Minibinder mutants against the DUF2218 domain-containing protein from Demequina

Target sequence: MTSTLTGRAATDRAARYAKQLCSHLGRKLDTAFDADTGIGTIVRGGSVATLTCTGTALEIAVTAPTQDDLLALMAVTQNHLERFGEKNELVCVWDDATFLDEYEALRAEMNARRAADRAARDAEQPTEG

Starting binder sequence: MSEILRELAEAIEEAKRKGRSDLLIRILQILFKAVDGALEQGSPAYPDRAPIIRTILARLRAS

Predicted structure:
Amino acid sequence: MTSTLTGRAATDRAARYAKQLCSHLGRKLDTAFDADTGIGTIVRGGSVATLTCTGTALEIAVTAPTQDDLLALMAVTQNHLERFGEKNELVCVWDDATFLDEYEALRAEMNARRAADRAARDAEQPTEG
Amino acid sequence: MSEILRELAEAIEEAKRKGRSDLLIRILQILFKAVDGALEQGSPAYPDRAPIIRTILARLRAS
Repeated sequence: MTSTLTGRAATDRAARYAKQLCSHLGRKLDTAFDADTGIGTIVRGGSVATLTCTGTALEIAVTAPTQDDLLALMAVTQNHLERFGEKNELVCVWDDATFLDEYEALRAEMNARRAADRAARDAEQPTEG
Repeated sequence: MSEILRELAEAIEEAKRKGRSDLLIRILQILFKAVDGALEQGSPAYPDRAPIIRTILARLRAS
């Protein structure tokens, strides 16, 4: 099942943030940003985020084959944008409010799984003291 | 929704004819693949995406 969700980050610097996001994520993901049109894409496995710049916002649409994949790309996009725009108080807002409870629960599980994976890796390769 | 795929395909061919950047053409091809995959799976959420894609296509025509 393919799911799509939209949102935006309000800013008058949309092209700057979109270019920064695509450049940063492009180290590990397939990304492209066309500055002339203000349109970009981020591909993560079977999921695609589409970025569209306006004078007042960075518009975001995420399409994915499963809900988990959808939420994962939403989280990657939001976390990086909010870190990049922290001093300008950049915030991503997603359009489906009923979806947000599941999203926040999944982010908490992802963070817990990442912490558990690091703990397991540390046990496997203990430091010499 | 087959109409939006045709619009994307036409936009890709026009971008090639006009010599638009390889980067823009790659973006449009990615969007085509995403729409095509969603329609093949029969996703009921995809009608809400057509206006966004048409807005993107209108922006491309204006540029």

All structures and binding outcomes here were computed from predicted complexes, not measured.

The mutant with binder isoleucine 56 changed to leucine sank below the starting design in predicted affinity. Ile56, in helix 3, had rested against target Ile39, whereas the mutant could not be placed reliably on the target. Since the two side chains are equal in size, shape may have mattered.

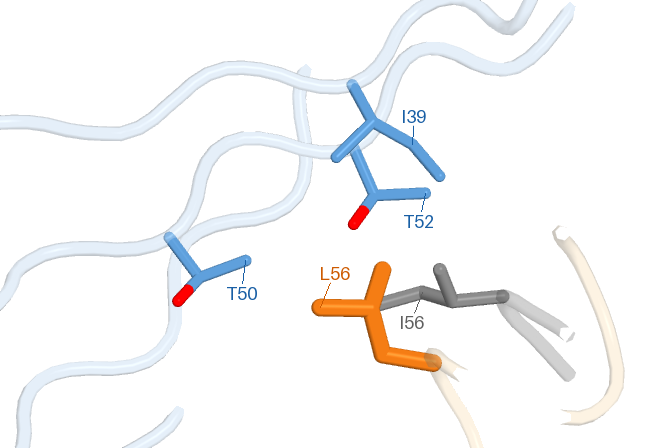
Isoleucine 56 (gray) to leucine (orange), with target Ile39, Thr50 and Thr52 (blue). Throughout, dashed lines are the polar contacts of just the one model drawn; some don't hold up in repeat predictions, and the text doesn't count them.

Leucine 23 to aspartate was predicted to favor binding and was carried forward. This helix 2 position exchanged target Ala32 for Phe33. Binder Ile52 also moved from target Thr6 to Ala61, and binder Arg59 reached target Thr52. No salt bridge appeared, so the gain may have reflected adjusted packing.

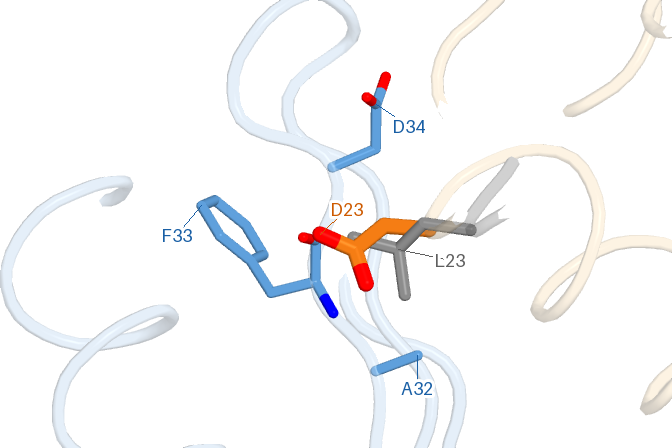
Leucine 23 to aspartate, with target Ala32, Phe33 and Asp34.

After isoleucine 27 to tyrosine, modelled affinity stood far below that of the running best. Ile27 had nestled among target Ala32, Phe33, Ile39 and Thr41, and the mutant gave no dependable complex. The large ring probably did not fit between helix 2 and these strands.

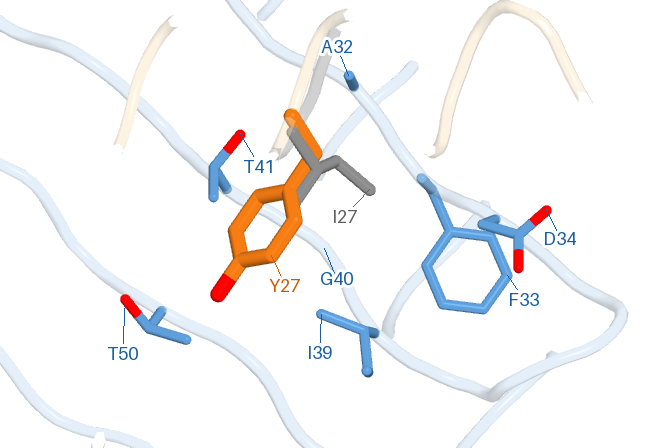
Isoleucine 27 to tyrosine, overlaid on the earlier pose, with target Ala32, Phe33, Ile39 and Thr41.

Leucine 24 to alanine with isoleucine 30 to lysine was computed to be strongly affinity-reducing. In helix 2, Leu24 had touched target Asp34, and Ile30 had covered target Thr41, Val43 and Val48. The mutant's placement was uncertain; lost packing, a charge beside the valines, or both could have been responsible.

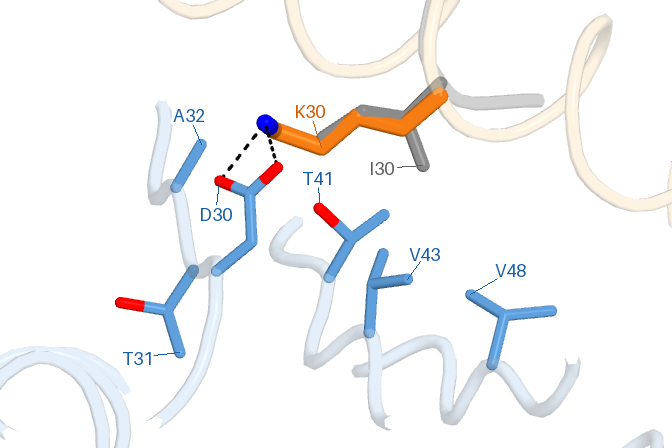
Isoleucine 30 to lysine, with target Asp30, Thr41, Val43 and Val48.

Carrying serine 43 to threonine, the binder was about unchanged in predicted binding, and the mutation was not kept. This loop residue grazed target Thr2 before and Pro65 afterward, apparently contributing little either way. Binder Ile52 picked up target Thr4 without evident benefit.

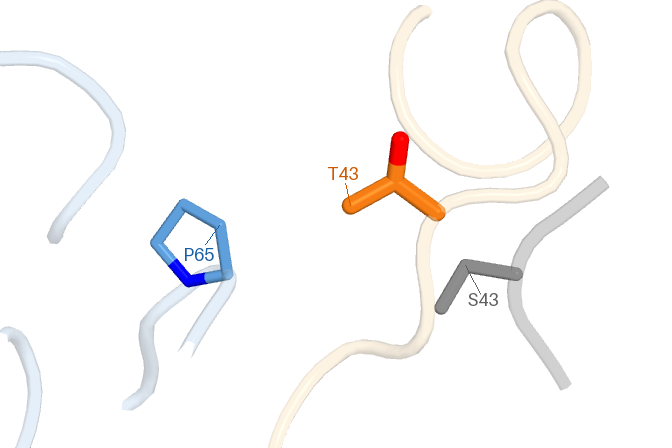
Serine 43 to threonine, with target Pro65 and the old binder overlaid on the new pose.

For glycine 37 to tyrosine with leucine 60 to isoleucine, the model expected binding to rise, and both entered the running best. Position 37, in helix 2, had no consistent target partner before or after, while position 60, in helix 3, moved from target Thr37 to Ile39. That more hydrophobic pairing may have helped, but neither mutation was tested alone.

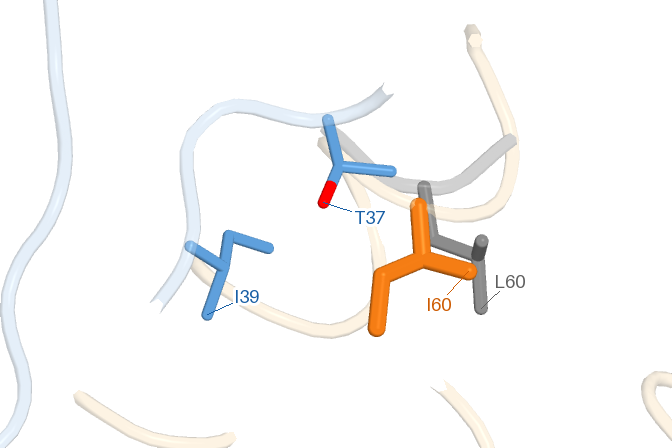
Leucine 60 to isoleucine, with target Thr37 and Ile39.

The leucine 24 to arginine mutant's predicted affinity sank far below the running best. Leu24 had lain against target Asp34 and Thr37, whereas Arg24 formed a salt bridge with that aspartate. Pairing charges means stripping water from them, and the bridge probably did not repay the lost packing.

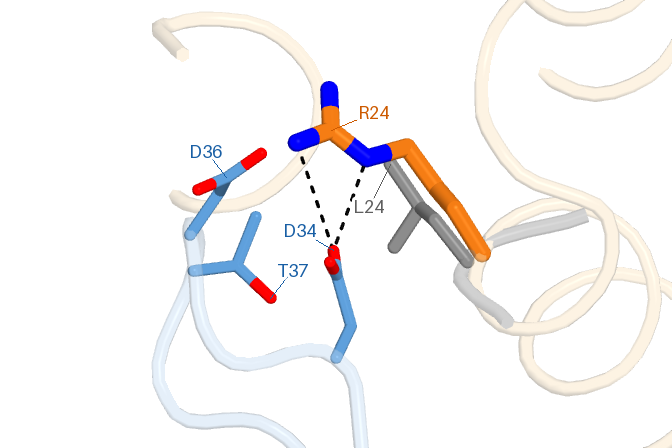
Leucine 24 to arginine, with target Asp34, Asp36 and Thr37.

Leucine 24 to asparagine with isoleucine 30 to aspartate was highly unfavorable for modelled binding. Asn24 hydrogen-bonded to target Asp34, while binder Ser21 lost its bond to that residue. The new aspartate gave up packing against target Thr41 and Val43 and sat near the target's own Asp30, suggesting charge repulsion on top of poorer packing.

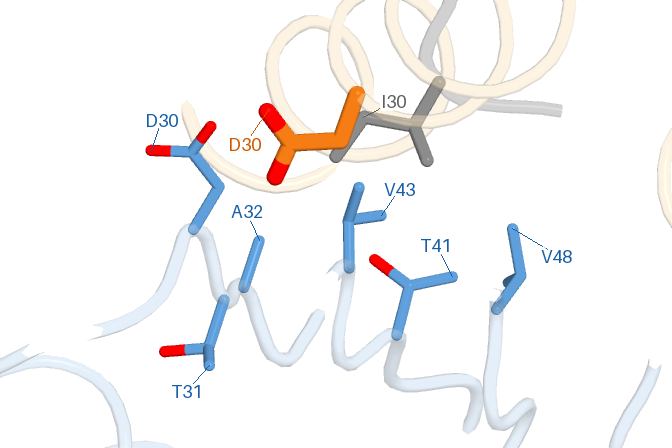
Isoleucine 30 to aspartate, with target Asp30, Thr41, Val43 and Val48.

After arginine 26 to valine with aspartate 48 to asparagine, computed affinity stood below that of the running best. Arg26, in helix 2, had formed a salt bridge with target Asp30 and leaned on target Ala32; valine only brushed the alanine. Position 48, in helix 3, lost a faint contact with target Thr4. The missing bridge was a plausible cause, though it was not isolated.

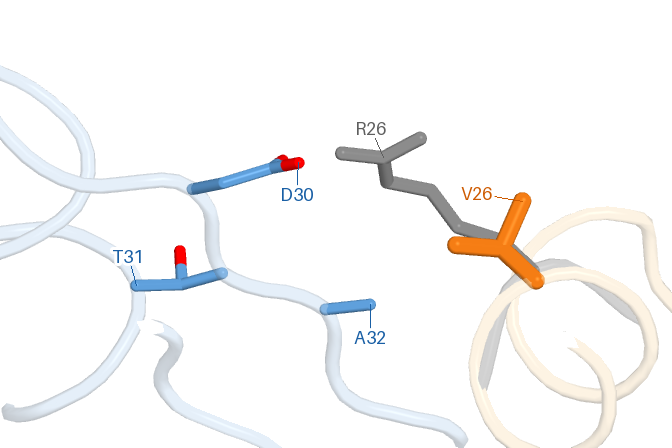
Arginine 26 to valine, with target Asp30, Thr31 and Ala32.

Isoleucine 56 to phenylalanine was predicted to be affinity-enhancing and was retained. The ring kept the same target partners, Ile39 and Thr50, but the binder shifted, bringing its Ile30 against target Asp30 and Thr31 and its Asp23 near the like charge of target Asp34. Since leucine had fared worse here, ring shape or the new seating probably mattered more than hydrophobicity alone.

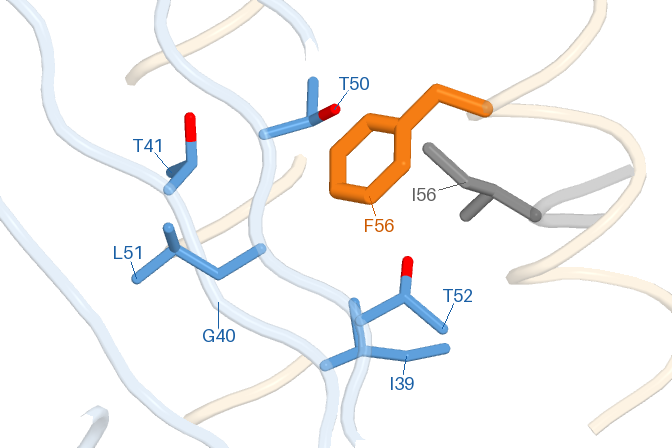
Isoleucine 56 to phenylalanine, with target Ile39, Thr41 and Thr50.

Carrying serine 43 to arginine and arginine 49 to methionine, the binder was essentially unchanged in expected binding, so neither was kept. Arg43 touched target Thr66 as well as Pro65. In helix 3, Met49 lost arginine's hydrogen bond to the target Gly46 backbone, kept target Thr63 and Ala64, and added Pro65. The effects may have been small or may have cancelled.

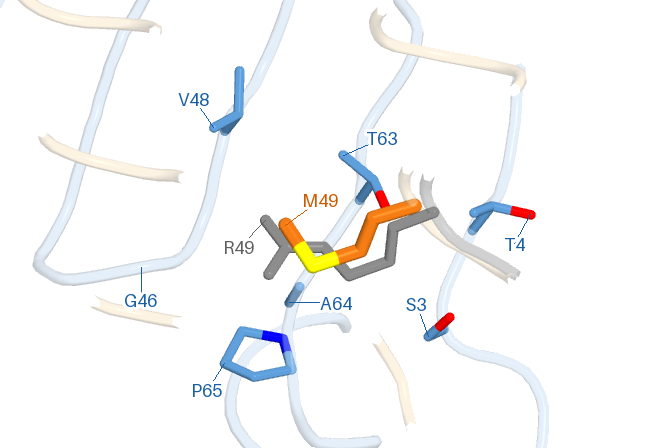
Arginine 49 to methionine, with target Gly46, Thr63, Ala64 and Pro65.

For arginine 49 to leucine, the model expected binding to rise, and this mutant became the running best. Leu49 left target Gly46, Thr63 and Ala64 for Val48, while binder Pro44 settled against target Met1 and Pro65. Reaching the hydrophobic valine, which methionine had not done, may have outweighed the lost hydrogen bond.

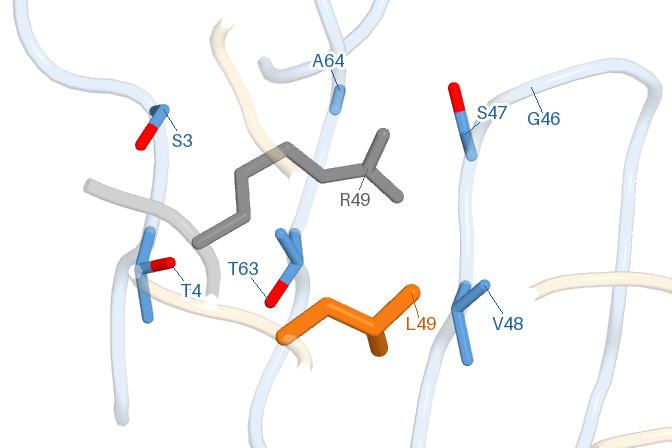
Arginine 49 to leucine, with target Gly46, Val48, Thr63 and Ala64.

The isoleucine 30 to asparagine mutant's modelled affinity dropped below the running best. Ile30 had spanned target Asp30, Thr31, Thr41 and Val43; asparagine kept Val43 and hydrogen-bonded to Thr41. Binder Ile27, Ala34 and Leu49 also lost packing, suggesting that the polar bond was a poor substitute for a hydrophobic anchor.

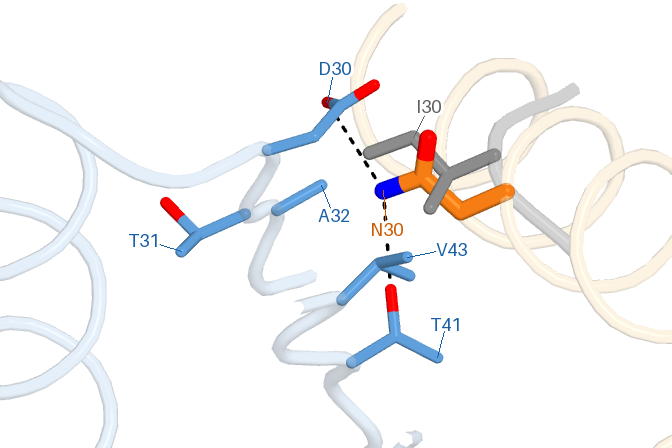
Isoleucine 30 to asparagine, with target Asp30, Thr31, Thr41 and Val43.

Alanine 34 to valine with leucine 49 to valine was predicted to be very unfavorable for binding. Val34, in helix 2, kept target Val43 and added Val48, while binder Val49 left target Val48 for Thr63. Crowding at position 34 or shorter reach at 49 could have explained the loss.

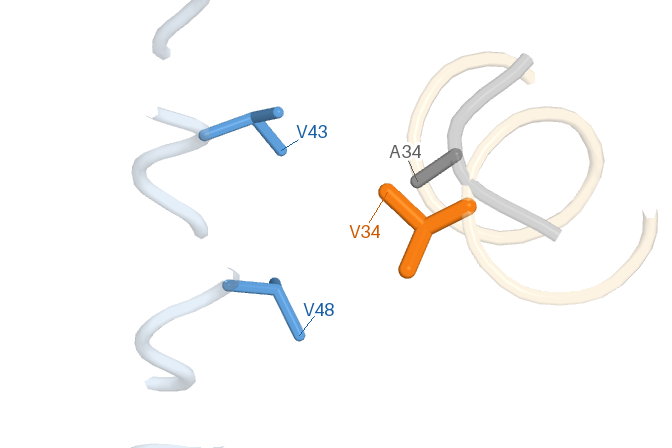
Alanine 34 to valine, with target Val43 and Val48.

After isoleucine 30 to aspartate alone, expected affinity stood below that of the running best. Isoleucine's broad packing gave way to a negative charge near target Asp30, and binder Ile27 lost target Gly40 and Thr41. As with asparagine, a polar group here seemed to loosen neighboring contacts too.

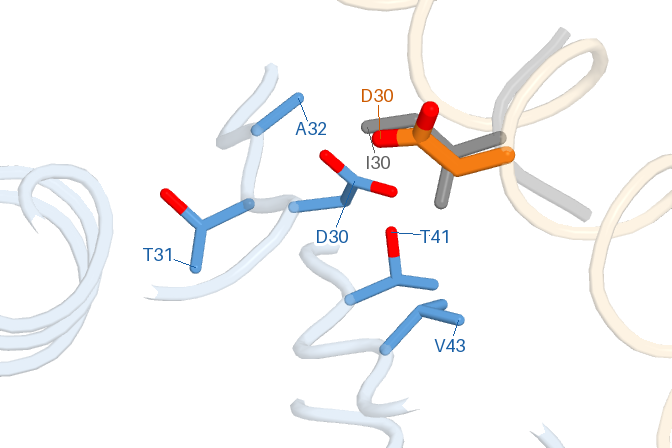
Isoleucine 30 to aspartate, with target Asp30, Thr31, Thr41 and Val43.

Aspartate 23 to serine with isoleucine 30 to asparagine was computed to be sharply affinity-reducing. Ser23 hydrogen-bonded to target Asp34 and the backbone of target Phe33, both of which Asp23 had rested against. Asn30 again bonded to target Thr41, and binder Leu49 again lost target Val48. The drop exceeded that for asparagine alone, hinting at a cost of serine that its contacts did not explain.

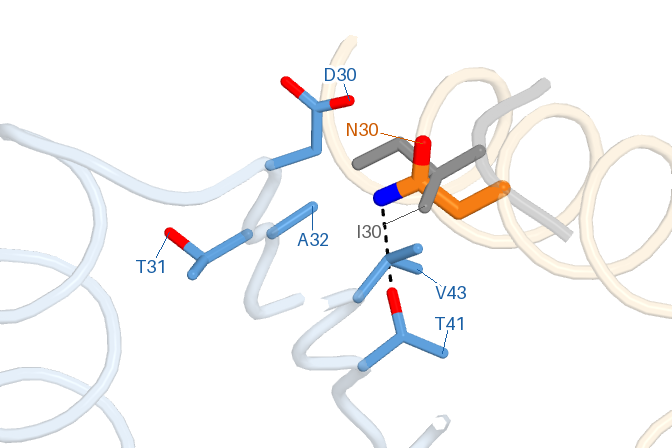
Isoleucine 30 to asparagine, with target Asp30, Ala32, Thr41 and Val43.

Carrying proline 44 to tyrosine, the binder was impaired in predicted binding. The loop proline had sat against target Met1 and Pro65, but tyrosine found no lasting partner. Binder Ala45 lost target Ala64, and binder Asp48 lost its hydrogen bond to target Ser3, so proline's rigidity may have positioned this whole stretch.

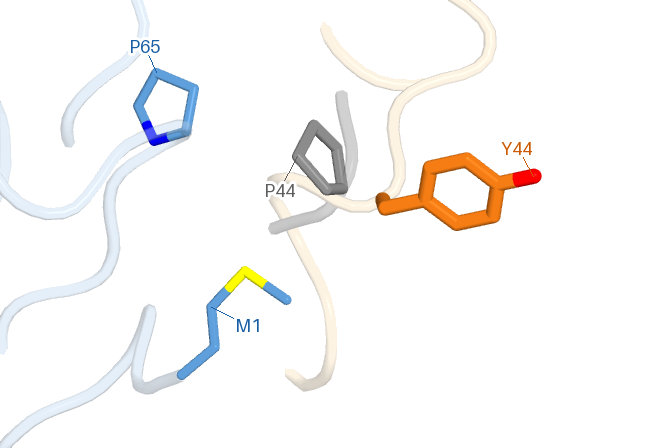
Proline 44 to tyrosine, with target Met1 and Pro65.

For arginine 59 to histidine, the model expected binding to hold, and the running best kept arginine. A glancing contact with target Thr52 became packing against target Ile39. Binder Phe56 and Ile60 already covered that residue, perhaps leaving little for this helix 3 position to add.

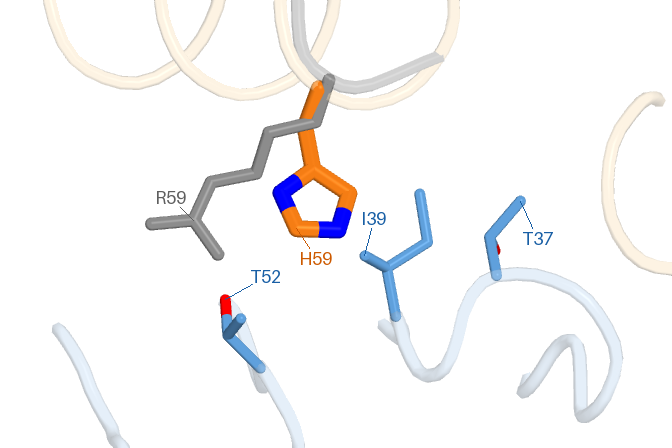
Arginine 59 to histidine, with target Thr37, Ile39 and Thr52.

The proline 44 to leucine mutant's predicted affinity fell below the running best. Leucine lost target Met1 and Pro65 and only skimmed target Ser3. Together with the tyrosine result, this suggested that the loop depended on proline's geometry more than on hydrophobic bulk.

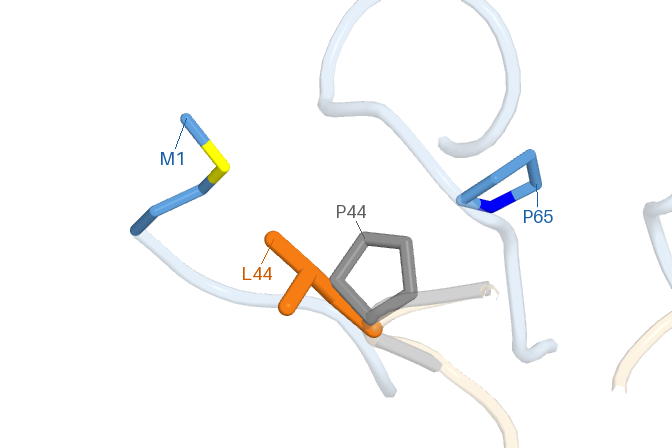
Proline 44 to leucine, with target Met1 and Pro65.

The best design overall combined leucine 23 to aspartate, glycine 37 to tyrosine, arginine 49 to leucine, isoleucine 56 to phenylalanine and leucine 60 to isoleucine. It was predicted to bind far better than the start, with a confidently modelled interface.

Final binder sequence: MSEILRELAEAIEEAKRKGRSDDLIRILQILFKAVDYALEQGSPAYPDLAPIIRTFLARIRAS

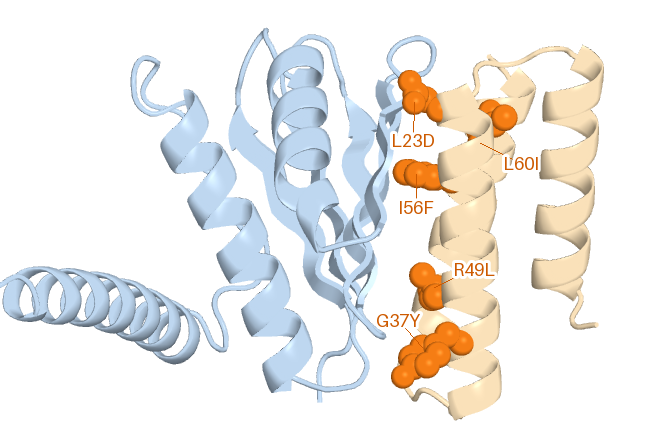
The final complex, with the target pale blue, the binder pale orange and side chains that differ from the start as orange spheres.

The predictions favored closely fitted hydrophobic side chains across the target's strands. On binder helix 2, that meant Ile27 against target Ala32, Phe33, Ile39 and Thr41, Ile30 over target Thr41 and Val43, and Leu24 beside target Asp34 and Ile39. On helix 3, it meant Leu49 on target Val48 and aromatic Phe56 on target Ile39 and Thr50. Binder Asp23 and a rigid Pro44 in the connecting loop were also preferred. Support for binder Tyr37 and Ile60, and for keeping Arg26, Asp48 and the small Ala34, came only from paired mutations.

The predictions disfavored tyrosine at binder position 27, polar or charged residues at 30, arginine at 24, leucine at 56 and larger side chains at 44. New hydrogen bonds or salt bridges did not improve modelled binding when they came at the expense of packing at positions 24 and 30.